The target is a bacterial CYTH domain-containing protein.

Target sequence: MEIERKFLVLNDDFKAKATAVHNIIQAYLVADERCTVRIRLCNDEAYLTIKGKTNEGGLSRSEYEYSVPFEEAKEMLTLCLPGYIMKQRYCVPHKGHVWEVDVFEGRHKGLVIAEVELATEDESIELPDWIGNEVTGDKRYYNSFIAGIQK

Starting minibinder sequence: MRRRSERELRRLRRRALARLQARLDRELDEFLASGEGDEATVRAAVARHQIISQAIRNAIERLR

Every structure and binding outcome here comes from computation, not experiment.

## R48M

R48M puts methionine in place of Arg48 on the binder's second helix. The starting design has no reliable pose, so the arginine's partners are unknown. Is predicted binding up, down or flat?

Down. The mutant cannot be placed reliably either, so no contact explains the drop, and the start remains the current lead.

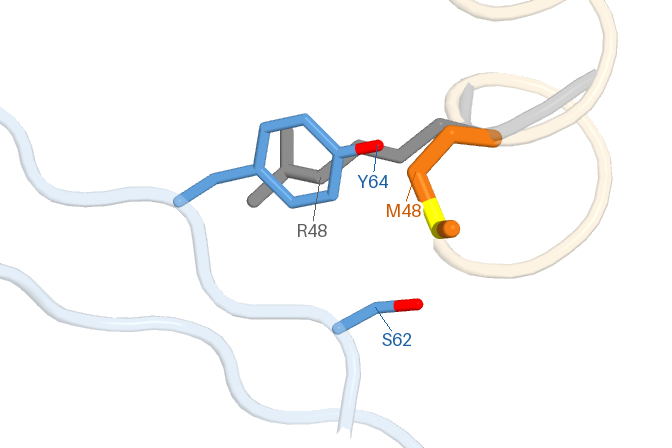
R48M near target Ser62 and Tyr64, with the old binder laid onto the new pose (old side chain gray, new one orange, target residues blue). Throughout, dashed lines are the polar contacts of just the one model drawn; the description keeps to bonds found in a majority of the models.

## I51G

I51G removes the side chain of the binder's Ile51, also on the second helix and also without known partners. Would this mutant bind more weakly than the current lead, or more strongly?

More strongly, the prediction says, and I51G is kept. The binder now has a definite pose, with Gly51 grazing target Tyr64. Removing the bulky isoleucine may let the helix settle against that strand.

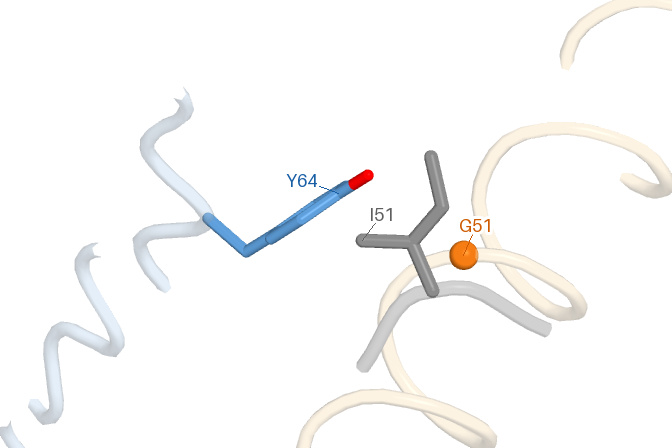
I51G beside target Tyr64.

## L17H

On the binder's first helix, Leu17 lightly brushes target Leu29, Val37 and Leu48. Would L17H count as an affinity-maturing change?

No, it sharply erodes predicted affinity. The pose becomes uncertain, probably because a polar ring is a poor match for this cluster of aliphatic side chains.

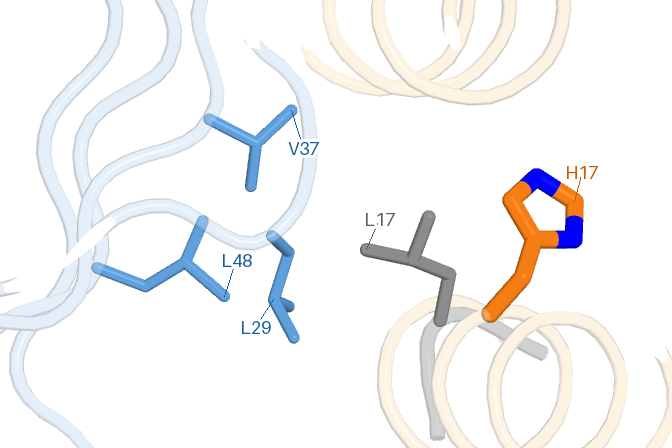
L17H laid onto the earlier design's pose, with target Leu29, Val37 and Leu48.

## A59L

Ala59, on the binder's second helix, sits just within reach of target Val30, Cys35 and Val37. Is the A59L mutant worse at binding than the current lead?

Yes, it is predicted to be far worse, and no dependable pose emerges. The neighbors are hydrophobic, but there may be room for little more than a methyl group.

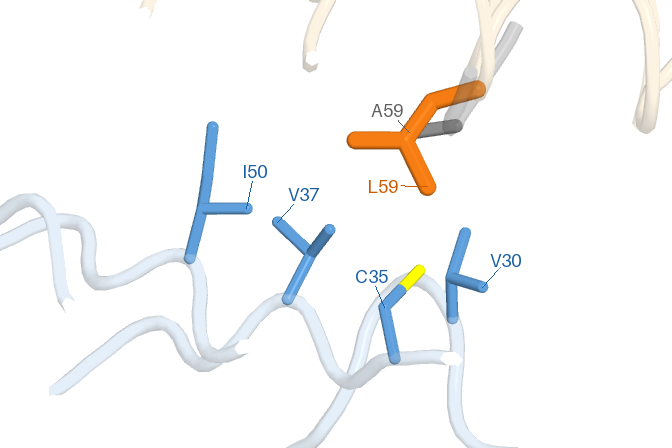
A59L among target Val30, Cys35, Val37 and Ile50.

## R48K

In the current lead, Arg48 forms a hydrogen bond to the backbone of target Glu65. Does the binder bind better with R48K?

No, modelled binding is about the same, and arginine stays. Lysine makes no lasting contact with the target, which suggests that this hydrogen bond is dispensable.

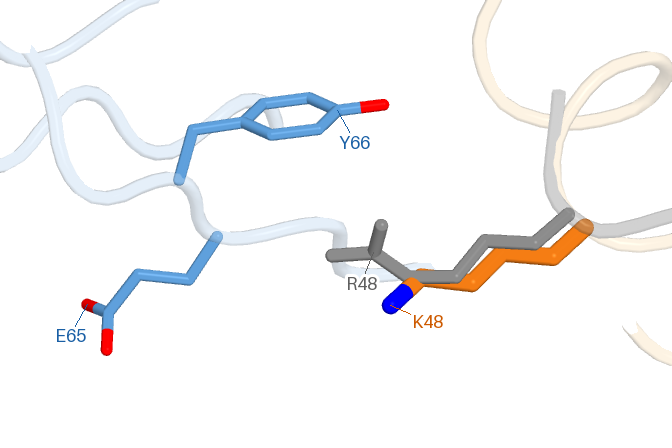
R48K near target Glu65 and Tyr66.

## R13E

Arg13, on the binder's first helix, rests against target Leu29 and Leu79 and hydrogen-bonds to the latter's backbone. After R13E, how well does this binder bind?

Far less well, by prediction, with no clear pose. Glutamate is shorter, reverses the charge and cannot donate a hydrogen bond to a backbone carbonyl, so it probably replaces neither the packing nor the bond.

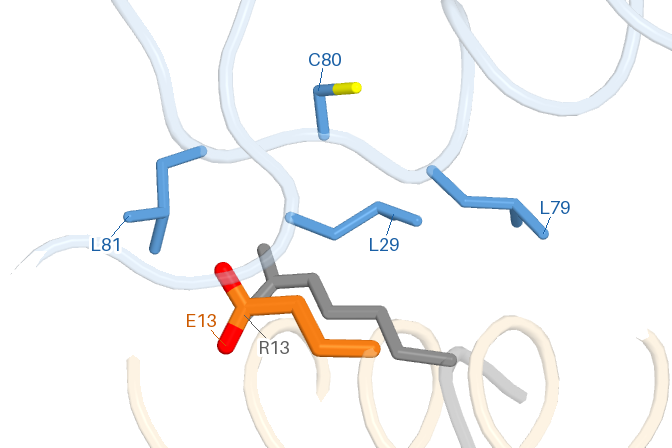
R13E with target Leu29, Leu79, Cys80 and Leu81.

## L63Y

Near the end of the binder's second helix, Leu63 lies against target Val30. Does L63Y send computed binding up or down, or leave it flat?

Essentially flat, so leucine stays. Tyrosine keeps the Val30 contact and hydrogen-bonds to the backbone of target Leu29. The binder's Leu17, Leu20 and Leu24 gain packing, but its Arg48 loses the bond to target Glu65 and its Ala55 no longer presses on target Ile50. Gains and losses may cancel.

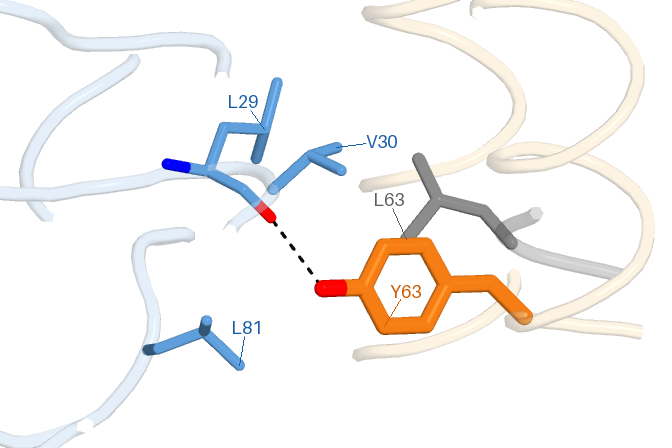
L63Y with target Leu29, Val30 and Leu81.

## L12Y

Leu12, on the binder's first helix, leans on target Leu79. Would the L12Y mutant bind more weakly than the current lead, or more strongly?

Much more weakly, according to the model, which no longer places the binder with confidence. A large, rigid ring may not fit where the two leucines meet.

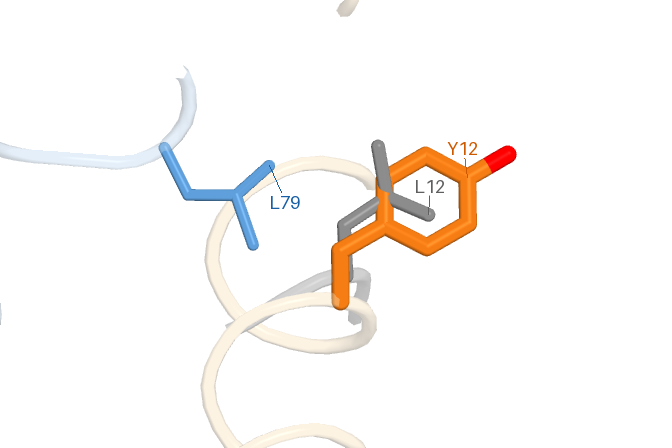
L12Y beside target Leu79.

## R48I

R48I swaps the binder's Arg48, hydrogen-bonded to the backbone of target Glu65, for isoleucine. Would this change mature affinity?

No, expected affinity falls steeply, and the pose is no longer trustworthy. Since lysine gives up the same bond harmlessly, the likelier problem is putting a wholly nonpolar side chain here.

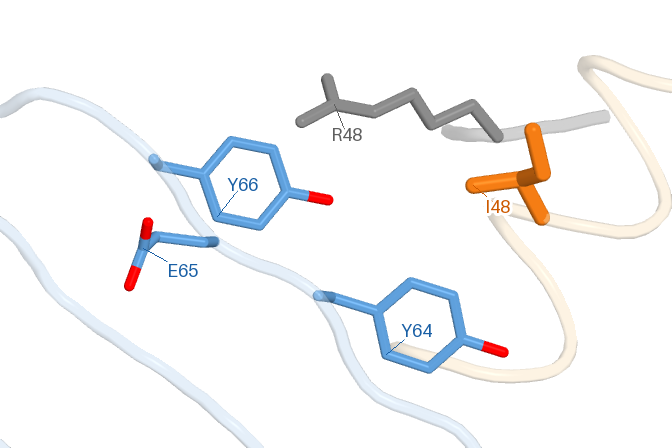
R48I near target Tyr64, Glu65 and Tyr66.

## L20V

Leu20, on the binder's first helix, is in contact with target Leu48. Does the binder bind better with L20V, which trims away one carbon?

Yes, it is predicted to bind far better, and L20V joins I51G in the current lead. Valine nestles against target Tyr66 and Met76 instead, while the binder's Arg62 stops packing against target Arg34. The shorter side chain may seat the helix better between a target strand and helix.

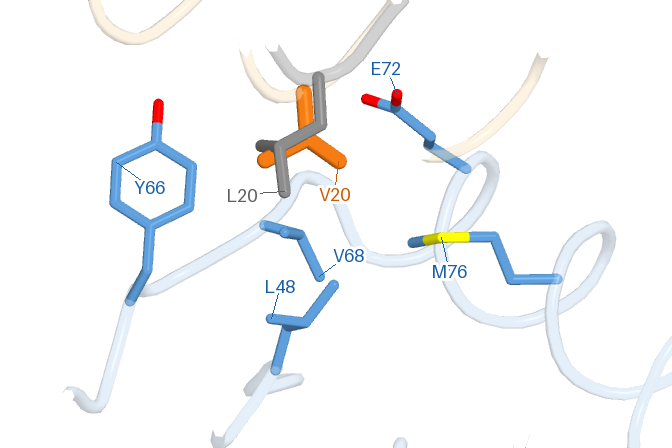
L20V with target Leu48, Tyr66, Val68, Glu72 and Met76.

## L24Q

One turn further along, the binder's Leu24 rests on target Tyr66. Is the L24Q mutant worse at binding than the current lead?

Yes, worse in the prediction. Glutamine only skims that tyrosine, and the binder's Glu27 loses both its hydrogen bond and its packing there, although its Ile52 gains contact. The aromatic ring seems to prefer a hydrophobic partner at this position.

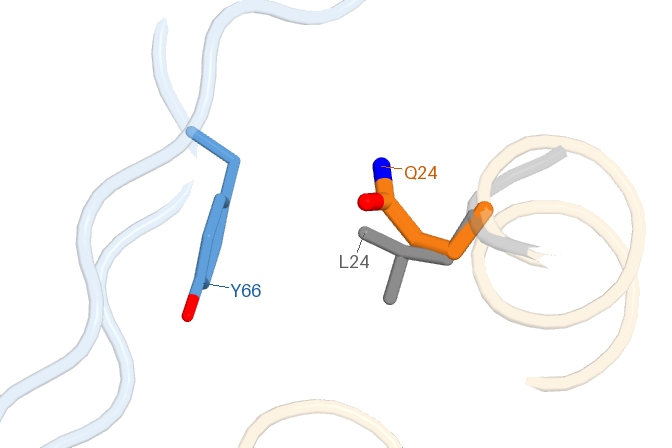
L24Q beside target Tyr66.

## R48F

The binder's Arg48 still hydrogen-bonds to the backbone of target Glu65. After R48F puts an aromatic ring there, how well does this binder bind?

It is expected to bind far less well, and no convincing pose remains. Like methionine and isoleucine, phenylalanine has no polar tip, which may be what this position needs.

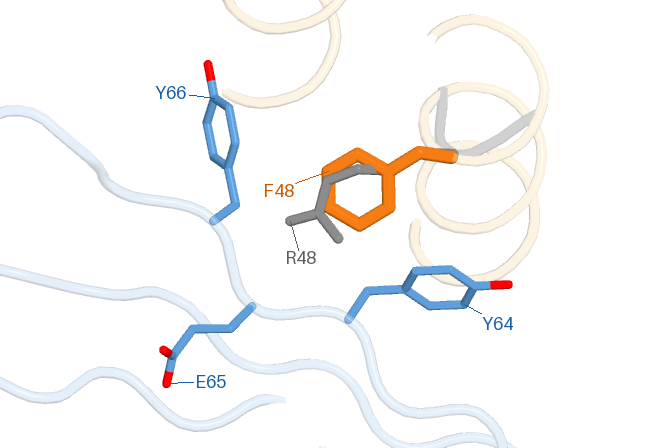
R48F laid onto the earlier design's pose, with target Tyr64, Glu65 and Tyr66.

## R48Y

R48Y replaces the same binder arginine, with its bond to the backbone of target Glu65, by tyrosine. Is modelled binding up, down or flat?

Up, and the current lead now carries R48Y/I51G/L20V. Tyrosine retains a hydrogen bond to that backbone and also lies against target Tyr64, while the binder's Ile52 gains contact with target Tyr66. The contrast with phenylalanine points to the hydroxyl, which plausibly lets the ring add packing while keeping a polar tip.

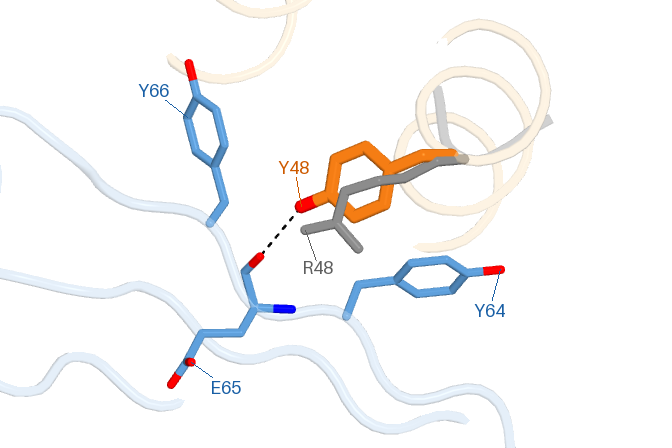
R48Y with target Tyr64, Glu65 and Tyr66.

## L24H

L24H puts histidine where the binder's Leu24 meets target Tyr66. Would this mutant bind more weakly than the current lead, or more strongly?

More weakly, the model suggests. Histidine still packs against the tyrosine and its backbone adds a hydrogen bond to it, so the contacts do not explain the loss. As with glutamine, reduced hydrophobicity may be the cost.

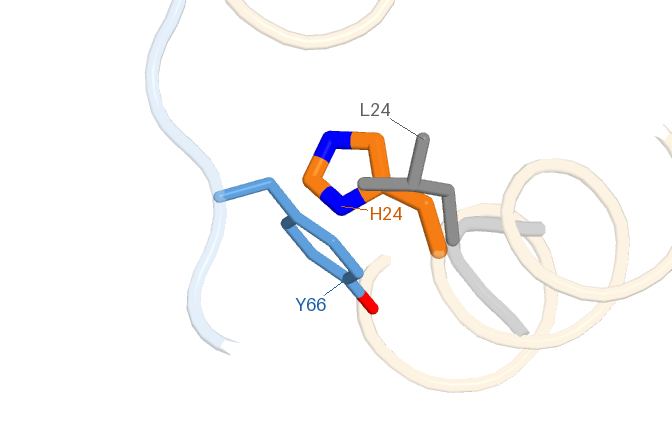
L24H beside target Tyr66.

## A59T

The binder's Ala59 makes only glancing contact with target Val30, Cys35 and Val37. Would A59T be considered an affinity-maturing change?

No, it erodes computed affinity severely. Threonine presses on target Val30 and the pose shifts. The first helix gains some contacts, but the binder's Arg19 loses its salt bridge to target Glu75, and its Arg13 and Ala16 lose packing against target Leu29 and Met76, respectively. As with leucine, extra bulk probably unseats the binder.

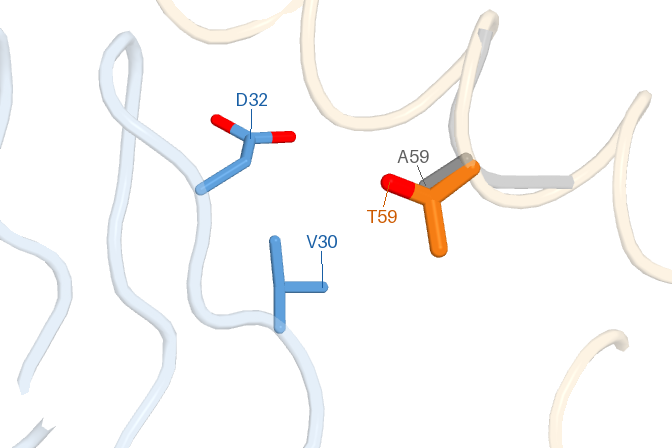
A59T near target Val30 and Asp32, with the old binder laid onto the new pose.

## L63F

L63F places phenylalanine where the binder's Leu63 touches target Val30. Is this mutant worse at binding than the current lead?

Yes, far worse by prediction. Phenylalanine touches the same valine, so the contacts leave the drop unexplained. Tyrosine's hydrogen bond may have offset the cost of a ring, though that change was made on an earlier lead.

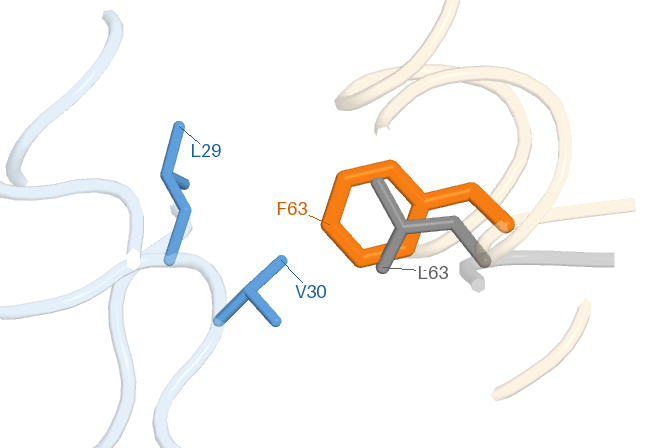
L63F with target Leu29 and Val30.

## R13Y

The binder's Arg13 lies across target Leu29 and Leu79, with a hydrogen bond to the Leu79 backbone. Does the binder bind better with R13Y?

No, predicted binding is far worse, and the pose is unresolved. Together with the glutamate result, this suggests that the site relies on arginine's combination of a long, flexible stem and a positive, hydrogen-donating tip.

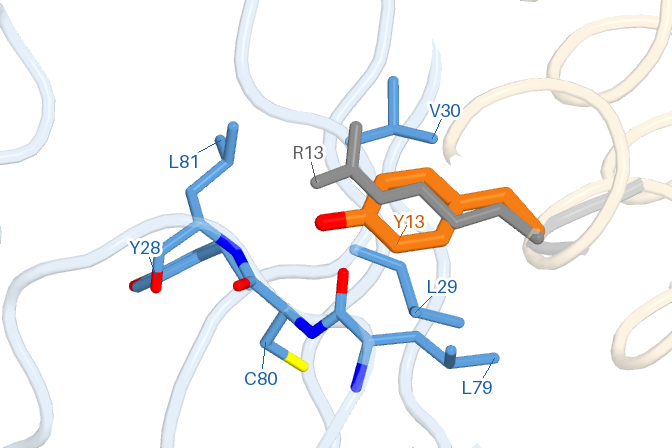
R13Y laid onto the earlier design's pose, with target Tyr28, Leu29, Val30, Leu79, Cys80 and Leu81.

## L17F

The binder's Leu17 still only grazes target Leu29, Val37 and Leu48. After L17F, how well does this binder bind?

Far less well, according to the model. Phenylalanine makes firmer contact with target Leu29 and Val37, but the binder's Val20, Ile52 and Ala55 lose packing against target Met76, Tyr66 and Tyr64, respectively. The ring may prop both helices away from the surface.

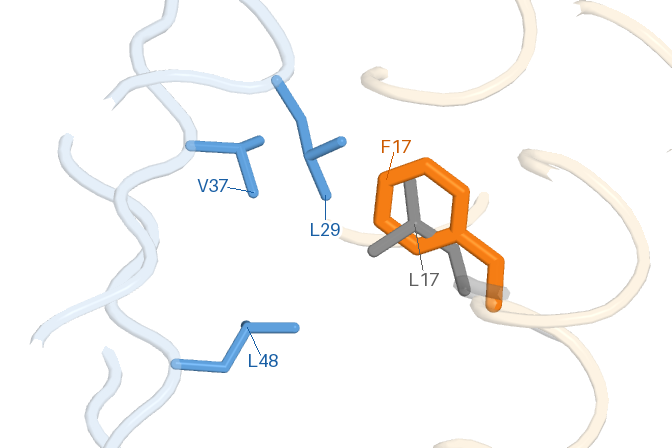
L17F with target Leu29, Val37 and Leu48.

## The best design and its lessons

The best design carries L20V/R48Y/I51G. It has a confidently modelled interface and is predicted to bind far better than the start.

Final sequence: MRRRSERELRRLRRRALARVQARLDRELDEFLASGEGDEATVRAAVAYHQGISQAIRNAIERLR

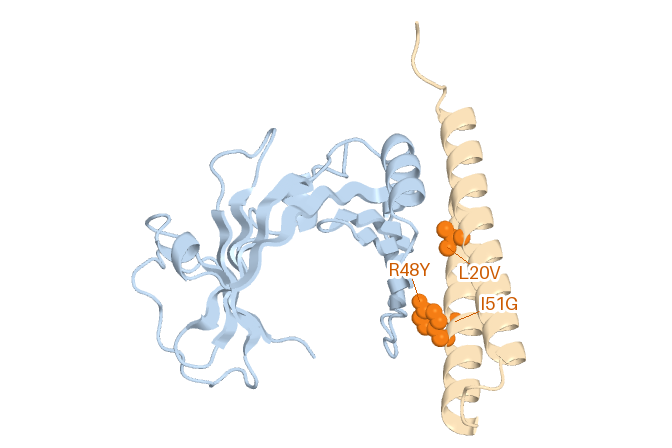
The whole final complex, with the target pale blue, the binder pale orange and the side chains that differ from the start as orange spheres.

On the binder's first helix, the predictions favor Leu12 and Arg13 against target Leu79, a compact Val20 against target Tyr66 and Met76, and leucines at positions 17 and 24. The binder's Arg19 and Arg23 form salt bridges with glutamates on the target's helix, and its Glu27 hydrogen-bonds to target Tyr66, though no mutant tests these three directly.

On the second helix, they favor tyrosine at position 48, reaching both target Tyr64 and the Glu65 backbone, along with tiny residues at 51 and 59. The binder's Leu63 covers target Val30.

They disfavor wholly nonpolar side chains at binder position 48, polar ones at 24, rings at 12 and 17, phenylalanine at 63, added bulk at 59 and the loss of Arg13. In these models, a light contact does not imply spare room: enlarging the side chain at 17 or 59 can add packing locally while costing more elsewhere.